# Editing a minibinder against a bacterial multi-ubiquitin domain-containing protein

The target is a multi-ubiquitin domain-containing protein from bacteria.

Target sequence: MAKDDNNGHRGGNPGQGGNPGQGGGGGSDHTVTIIVEGTAHEWTKKEITYDEVVTLEVSDYAQHPEITYSVTYKKGQGNKPEGDLAKGESVKVKDGMIFNVSETGQS

Starting binder: SLSRKEVVEGYQEVMNIYKKNGLDSREGIMSPKDKEIFQYLKRQYREAVNNEASADELEKIYLKVKKFVFYLIKKYPLKILLFKIKKLLKNN

A model of the two together, with the target as the first chain:
């Protein structure tokens, strides 16, 4: 099938995978590594919710949904790569994205 | 000295031990002062990782966290035992 597994320098495959059909390959198959409280996690979705981030740090979070956490992120996508993630919200993930999680009222 | 990978994996193991002994539980096993010290150490490690600190700096903080976690386990044996008993009873 087309030239799509290589750079498109020759026969439609110049340099790095610059052709549209080829640019969709590689390791961007929605699997990225995110850092939560200093530890790495593999994530396969395009977005991550507040509840999902907290669950990665607090394994029994689902049993105690009344507890409030502060979630912040860095190295995110787009023009505002840093911010707060509030309960009920989600944010797009990016490889190497950093999440900090703390219980509200902690210092 | 440890490689960065060895430090990262060791820290994850120490944090698993911390959680398995219920030290992060709402039971309040450790004193408020010990909790504050541990949260400070945990924050130092997190920031070092986030700021891409050297493997040597990560190792120094990791060893402090490890030492403190095992100190906590030795300090609160009865409360940890009670936590484990309660956990078993809740699984009935």
């Amino acid at each position: 099938m087309a030239k799509d597994d290589n750079n498109g320098h020759r026969g439609g495959n110049p340099g790095q995978g610059g052709n549209p059909g080829q640019g969709g390959g590689g390791g961007s198959d929605h699997t990225v590594t995110i850092i939560v409280e200093g530890t790495a996690h593999e994530w396969t979705k395009k977005e991550i919710t507040y509840d999902e981030v907290v669950t990665l740090e607090v394994s029994d979070y689902a049993q105690h949904p009344e507890i409030t956490y502060s979630v912040t992120y860095k190295k995110g996508q787009g023009n505002k790569p840093e911010g707060d993630l509030a309960k009920g919200e989600s944010v797009k993930v990016k490889d190497g994205m950093i999440f900090n999680v703390s219980e509200t009222g902690q210092s | 000295s440890l490689s960065r990978k060895e430090v990262v994996e060791g820290y994850q193991e120490v944090m698993n031990i911390y959680k398995k002994n219920g030290l992060d539980s709402r039971e309040g096993i450790m004193s408020p002062k010990d909790k504050e010290i541990f949260q400070y150490l945990k924050r130092q490690y997190r920031e070092a990782v986030n700021n891409e600190a050297s493997a040597d700096e990560l190792e120094k903080i990791y060893l402090k966290v490890k030492k403190f976690v095992f100190y906590l386990i030795k300090k609160y044996p009865l409360k940890i035992l009670l936590f484990k008993i309660k956990k078993l009873l809740k699984n009935n």

All structures and outcomes here are computed rather than measured, with each effect judged by comparing predicted interfaces.

## Step 1: Lys19Asn

Lys19, in the binder's first helix, hydrogen bonds to the backbone of target Glu57. Changing it to asparagine is expected to reduce affinity. The model cannot place this variant confidently, but asparagine is probably too short to span the gap that lysine bridges.

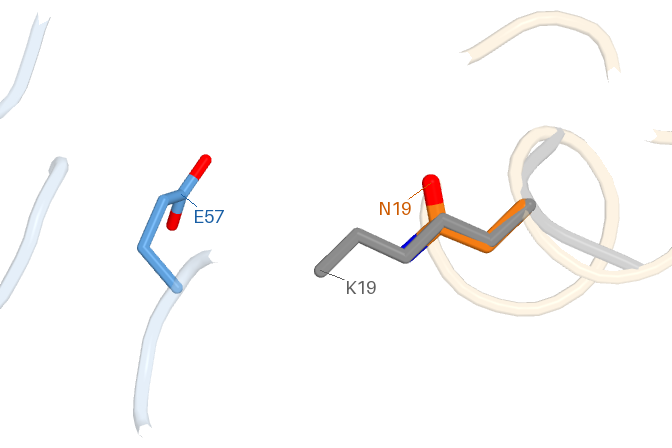
Lys19Asn near target Glu57, overlaid on the parent pose, with the old side chain gray, the new one orange and target residues blue. Here and below, any dashes link polar atoms that lie close in one sampled model; a bond that most other predictions lack is treated as absent in the text.

## Step 2: Tyr45Leu

Binder Tyr45, in helix 2, only grazes target Gly38. With leucine there, the design underperforms in silico and has no reliable pose. So faint a contact hardly explains the loss, though a flat ring may cover a glycine better than a branched side chain does.

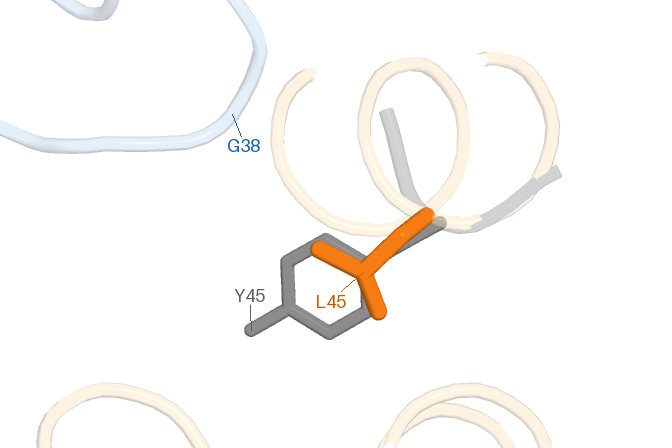
Tyr45Leu beside target Gly38, overlaid on the parent pose.

## Step 3: Arg46Tyr

Next along helix 2, Arg46 lies against target Glu37 and Asn100 and forms a salt bridge with the glutamate. Tyrosine here is predicted to be very harmful. No dependable binding mode emerges, plausibly because a rigid, neutral ring cannot replace a flexible cation beside that acid.

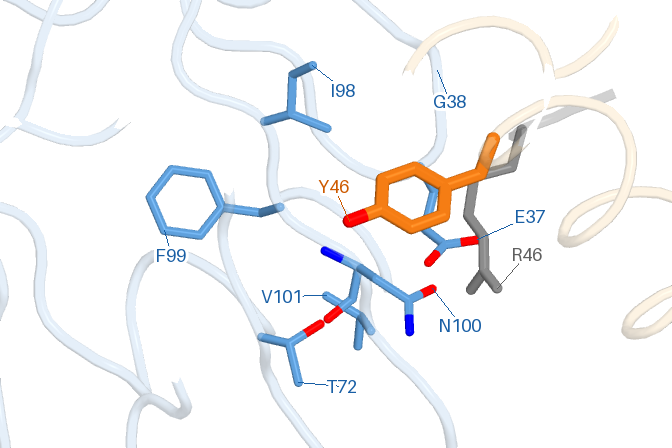
Arg46Tyr with nearby target residues, including Glu37, Gly38 and Asn100.

## Step 4: Asn50Asp

One helical turn further on, binder Asn50 touches target Ile98 and hydrogen bonds to target Asn100. The aspartate variant is less likely to bind, by the model, and its placement is uncertain. Aspartate keeps the shape but adds a charge and cannot donate a side-chain hydrogen bond, which suggests the amide itself matters.

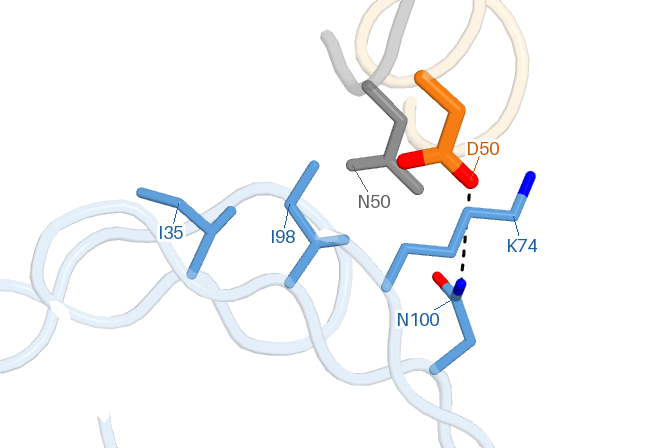
Asn50Asp among target Ile35, Lys74, Ile98 and Asn100.

## Step 5: Arg46Glu

This edit reverses the charge of binder Arg46, the salt-bridge partner of target Glu37. Predicted affinity falls sharply. There is no trustworthy pose to inspect, but an attraction has presumably become a repulsion between two carboxylates.

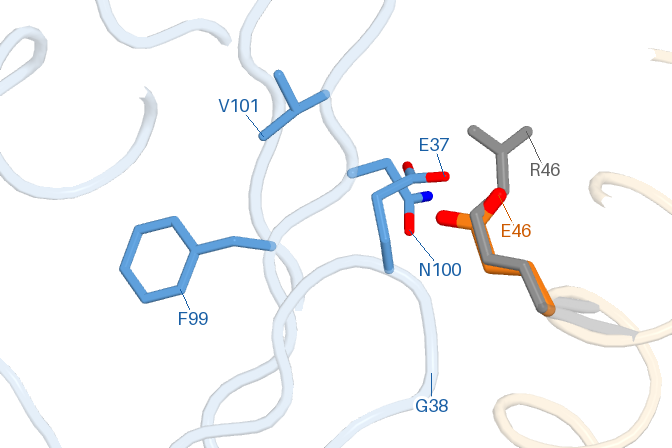
Arg46Glu overlaid on the parent pose, near target Glu37, Gly38 and Asn100.

## Step 6: Asn50Met

Methionine puts a hydrophobic chain where binder Asn50 meets target Ile98 and Asn100. It underperforms in silico, so the starting design is still the parent sequence. Met50 keeps the Ile98 contact but loses the bond to Asn100. As with aspartate, the missing amide is a likely cause.

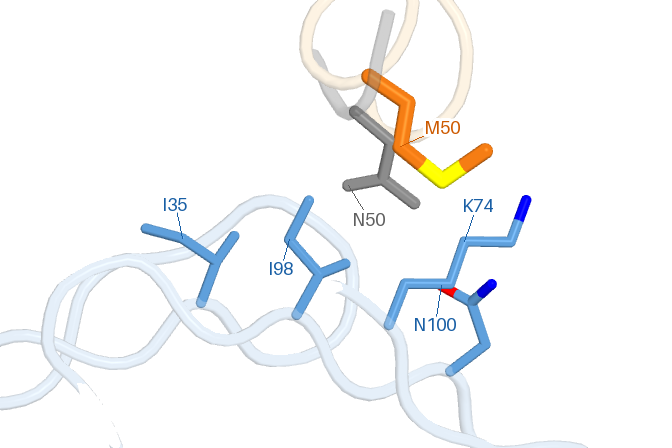
Asn50Met with target Ile35, Lys74, Ile98 and Asn100.

## Step 7: Ser25Tyr

Ser25 sits in the loop between the binder's first two helices and makes no consistent target contact. Tyrosine is expected to enhance affinity, and it joins the parent sequence. The new ring rests against target Ser59 and Asp60, apparently giving the loop a packing surface that serine is too small to supply.

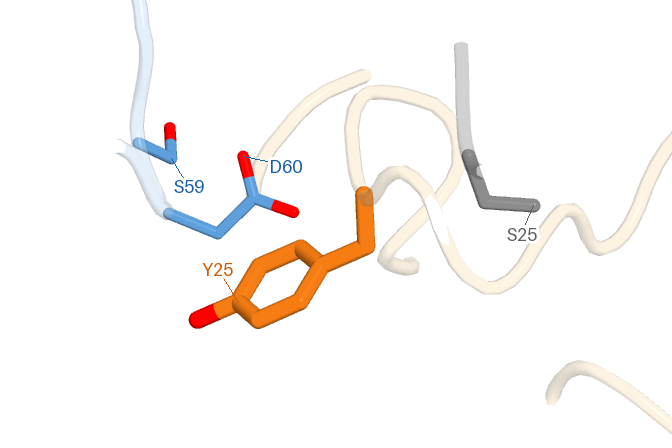
Ser25Tyr beside target Ser59 and Asp60.

## Step 8: Tyr25Trp/Tyr45Phe

Two binder tyrosines change together: Tyr25, which lies on target Ser59 and Asp60, and Tyr45, which brushes target Gly38. The pair is predicted to be very harmful, and the model settles on no clear pose. Tryptophan may be too bulky for the loop, or either lost hydroxyl may matter; the effects cannot be separated.

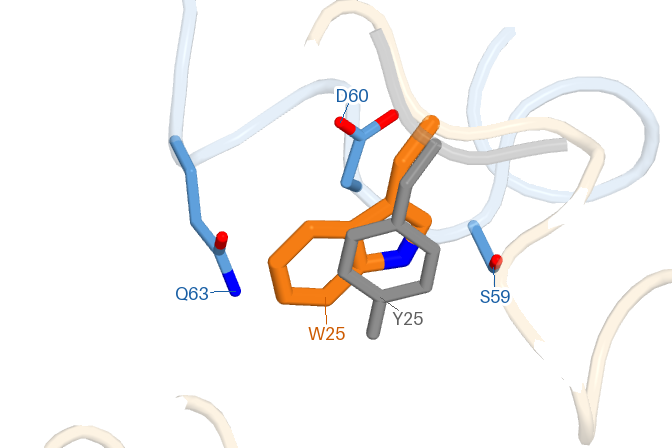
Tyr25Trp with target Ser59, Asp60 and Gln63.

## Step 9: Tyr25Asn/Glu27Tyr

In the binder loop, Tyr25 covers target Ser59 and Asp60, while Glu27 hydrogen bonds to target His64 and sits near the like charge of Asp60. Replacing both makes binding less likely, by the model.

Asn25 touches only Asp60, and Tyr27 leans on target His64 and Ile67. The binder shifts, gaining a salt bridge from its Lys35 to target Glu103, but its Asp24 approaches Asp60 and its Arg26 loses both a backbone bond to Asp60 and packing against His64. A poorly seated loop is a plausible cause.

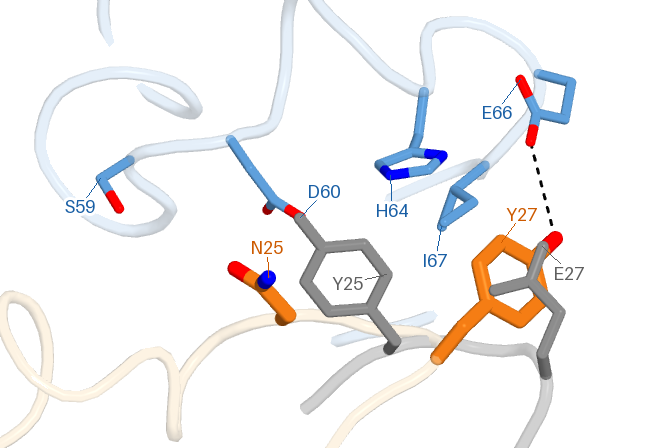
Tyr25Asn/Glu27Tyr near target Ser59, Asp60, His64 and Ile67.

## Step 10: Arg26Asn

Binder Arg26 bonds through its backbone to target Asp60, lies against His64 and Ile67, and pairs with Glu103. Asparagine is predicted to be harmless but no improvement, so the parent sequence keeps arginine.

Asn26 preserves the backbone bond and the packing, and adds a hydrogen bond to target Tyr69. Binder Lys35 takes over the Glu103 salt bridge, while binder Glu27 gains contacts with Asp60 and His64. These replacements seem to offset the lost charge.

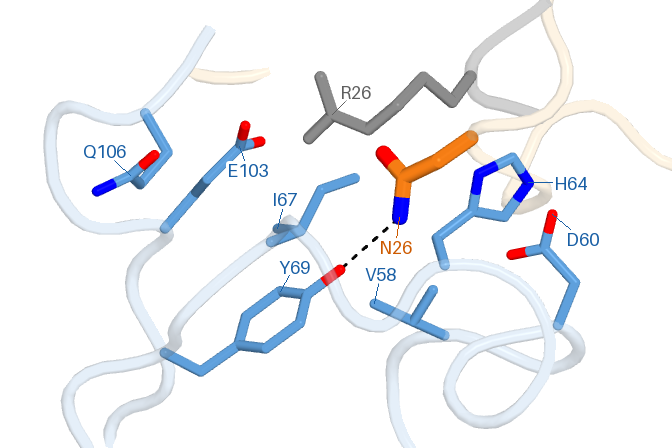
Arg26Asn among target Asp60, His64, Ile67, Tyr69 and Glu103.

## Step 11: Glu27Tyr

Now binder Glu27, which bonds to target His64 and lies close to target Asp60, changes alone. The edit is expected to reduce affinity. Tyr27 finds no lasting contact, and binder Arg26 again loses its backbone bond to Asp60. Glutamate's help in positioning the loop may outweigh its repulsion from Asp60.

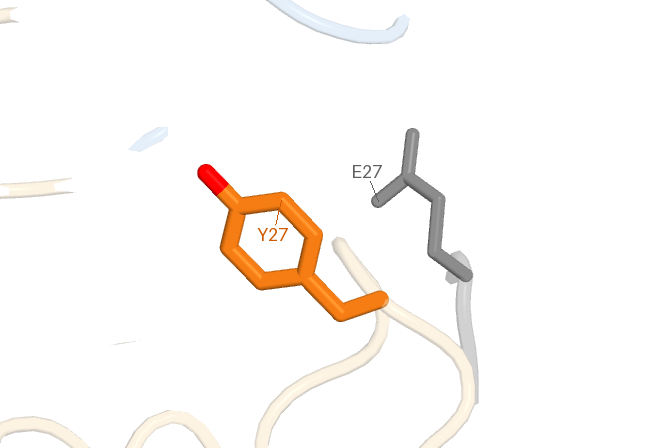
Glu27Tyr with the parent binder overlaid on the new pose and no target residue close enough to draw.

## Step 12: Arg43Gly

Arg43, in binder helix 2, has no stable contact with the target. The glycine variant outperforms the parent sequence in silico by a wide margin and replaces it.

Gly43 makes no steady contact either, but binder Tyr45 now settles against target Gly38. Removing a long side chain may let the helix sit more snugly. Since glycine usually destabilizes helices and the contacts change little, that explanation is tentative.

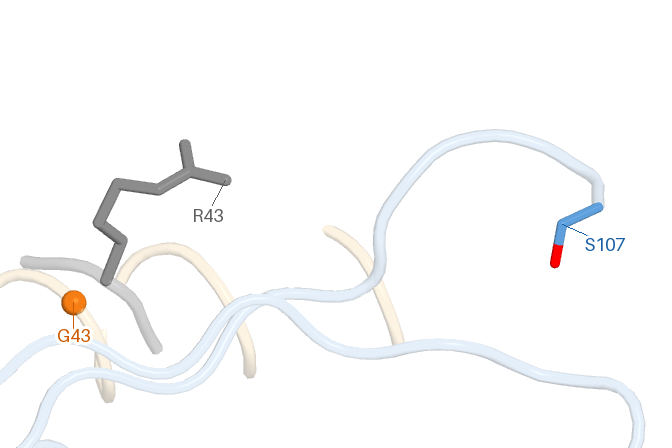
Arg43Gly with target Ser107.

## Step 13: Tyr25Ser/Glu27Arg

Binder Tyr25, on target Ser59 and Asp60, reverts to serine, and Glu27, the partner of target His64, becomes positive. By the model, this variant is far less likely to bind.

Ser25 hydrogen bonds to Asp60, but Arg27 only skims that residue and forms no salt bridge. Binder Tyr11 also loses its contact with target Thr39. Step 7 suggests that losing the ring contributes, though arginine's share is unknown.

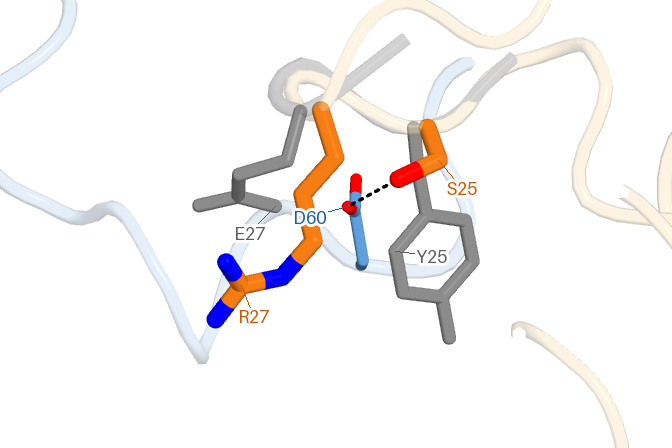
Tyr25Ser/Glu27Arg near target Asp60, with the parent binder overlaid on the new pose.

## Step 14: Glu47Asp/Phe68Met

Neither Glu47 in binder helix 2 nor Phe68 in helix 3 consistently touches the target. Together the edits are predicted to be helpful, and both enter the parent sequence. The new residues also stay off the interface, so contacts do not explain the gain. An adjustment within the binder's fold is possible, but neither edit can be credited alone.

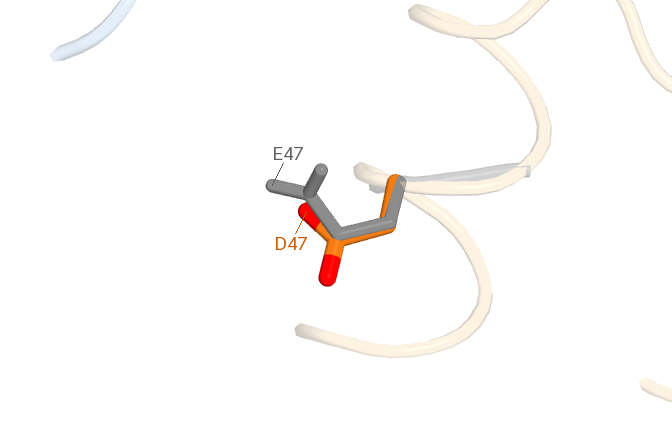
Glu47Asp with the parent binder overlaid on the new pose and no target residue near enough to show.

## Step 15: Arg46Gln

In the current parent sequence, Arg46 lies across target Glu37 and Gly38 and retains its salt bridge to Glu37. Glutamine is expected to reduce affinity greatly, and it leaves the pose unresolved. With aromatic, acidic and neutral polar replacements all faring badly, arginine's combination of reach and positive charge looks important.

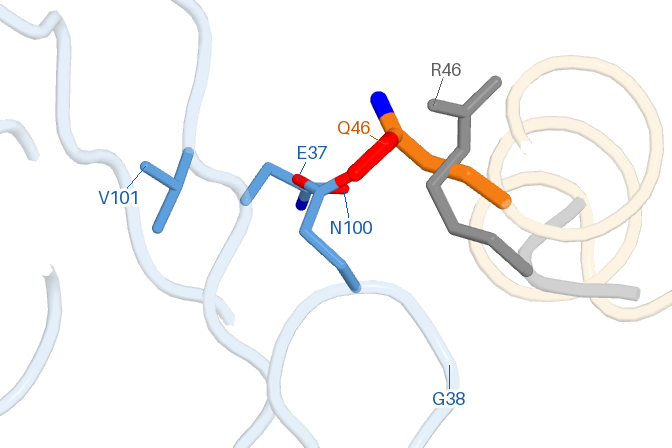
Arg46Gln with target Glu37, Gly38, Asn100 and Val101.

## Step 16: Tyr25Ser/Arg26Tyr

These edits move the loop's aromatic ring along by one position. Beforehand, binder Tyr25 contacts target Ser59 and Asp60, and Arg26 engages target Asp60, His64, Ile67 and Glu103. The variant underperforms badly in silico.

Ser25 bonds to Asp60, Tyr26 keeps the backbone bond and packing, and binder Lys35 again picks up Glu103. However, binder Tyr45 and Arg46 both lose their packing against target Gly38. A ring at 26 apparently cannot stand in for one at 25, and changes in the loop may unsettle helix 2.

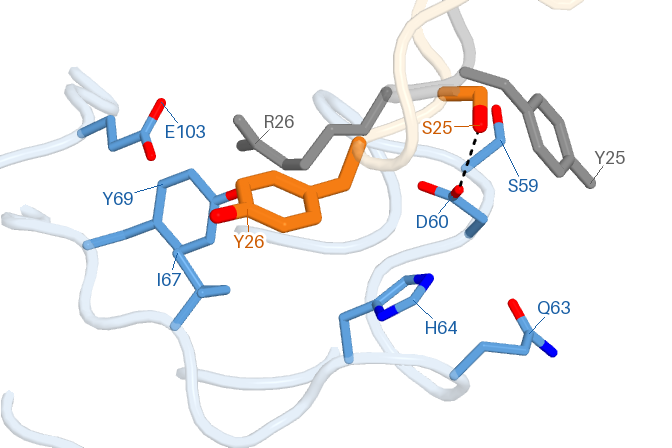
Tyr25Ser/Arg26Tyr among target Ser59, Asp60, His64, Ile67 and Glu103.

## Step 17: Lys19Thr/Lys42Tyr

Both binder lysines converge on target Glu57: Lys19 bonds to its backbone and that of Leu56, while Lys42, in helix 2, forms a salt bridge with its side chain. The double edit is predicted to be very harmful.

Thr19 barely reaches target Ser59. Tyr42 touches target Glu37 and Glu57 and hydrogen bonds to the latter, but offers no charge. The pose shifts, and binder Asp24 loses its bond to the Ser59 backbone. Long cations probably suit this acidic patch, although Lys42 is never changed alone.

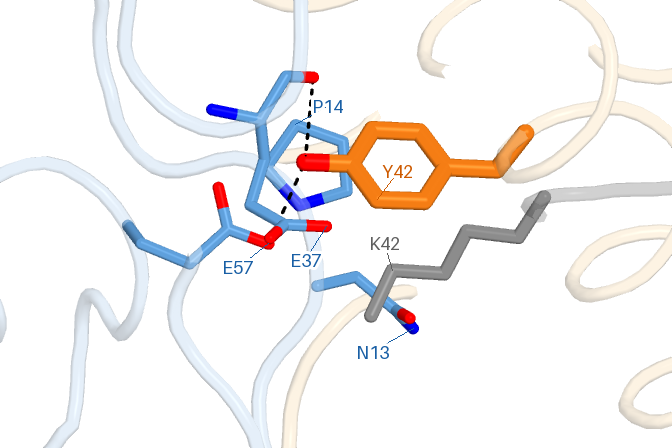
Lys42Tyr with target residues including Glu37 and Glu57.

## Step 18: Asn50Tyr

Binder Asn50, hydrogen bonded to target Asn100, gives way to a large aromatic residue. Predicted affinity drops steeply. Tyr50 packs against target Lys74, Ile98 and Asn100 and makes a backbone hydrogen bond to Lys74, yet the Asn100 bond disappears and binder Arg46 loses its packing against target Gly38. The extra bulk may disturb better interactions than it creates.

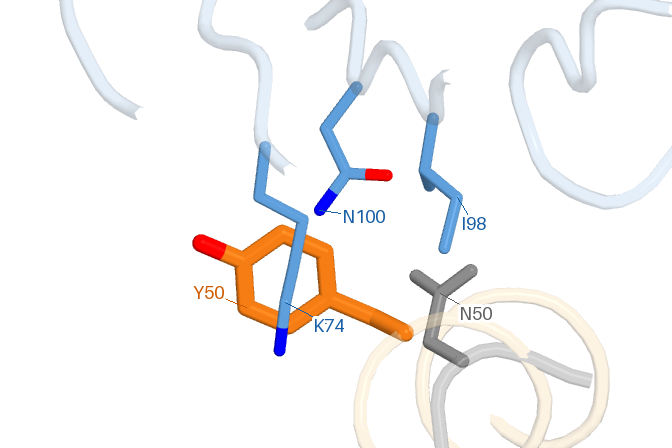
Asn50Tyr beside target Lys74, Ile98 and Asn100.

## The final design: Ser25Tyr/Arg43Gly/Glu47Asp/Phe68Met

The best design overall is the parent sequence from step 14: SLSRKEVVEGYQEVMNIYKKNGLDYREGIMSPKDKEIFQYLKGQYRDAVNNEASADELEKIYLKVKKMVFYLIKKYPLKILLFKIKKLLKNN

By the model, it is far more likely to bind than the starting design, and its interface is confidently predicted. Of its four changed residues, only Tyr25 steadily touches the target.

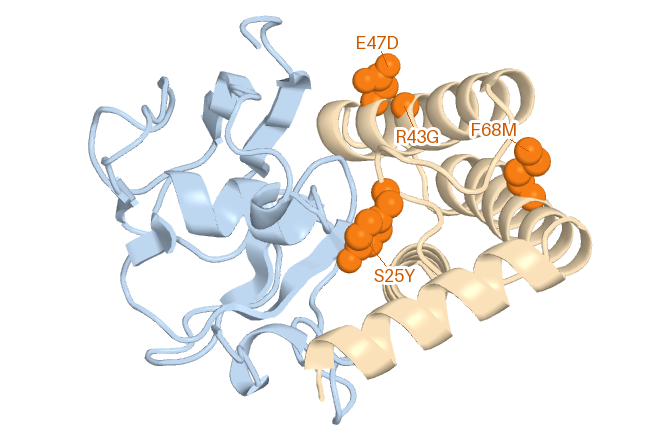
The final complex, with the target pale blue, the binder pale orange and the side chains that differ from the start as orange spheres.

## What this target wants from a binder

The predictions favor long, positive side chains facing the target's glutamates: binder Arg46 at Glu37, and Lys19 and probably Lys42 at Glu57. They also favor a small, neutral amide at binder position 50 to bond with target Asn100, and Tyr45 lying against target Gly38 alongside binder Val49. Binder Tyr11, Gln12, Asp24 and Glu52 add contacts with target Thr39, Ala40, Ser59 and Lys75 respectively, though no edit tests them.

In the binder loop, the preferred arrangement is tyrosine at 25 over target Ser59 and Asp60, a backbone bond from 26 to Asp60, and glutamate at 27. Position 26 accepts arginine or asparagine. Away from direct contact, the model prefers glycine to arginine at 43, and favors Asp47 and Met68 as a pair.

The changes to avoid, on these predictions, are removing the charge at 46, shortening Lys19, putting leucine at 45, giving up Tyr25, and placing an acidic, hydrophobic or bulky residue at 50. Extra aromatic surface is favored only selectively: tyrosine helps at 25, where serine has no steady contact to lose, and hurts at 27, 46 and 50, where it displaces a polar interaction.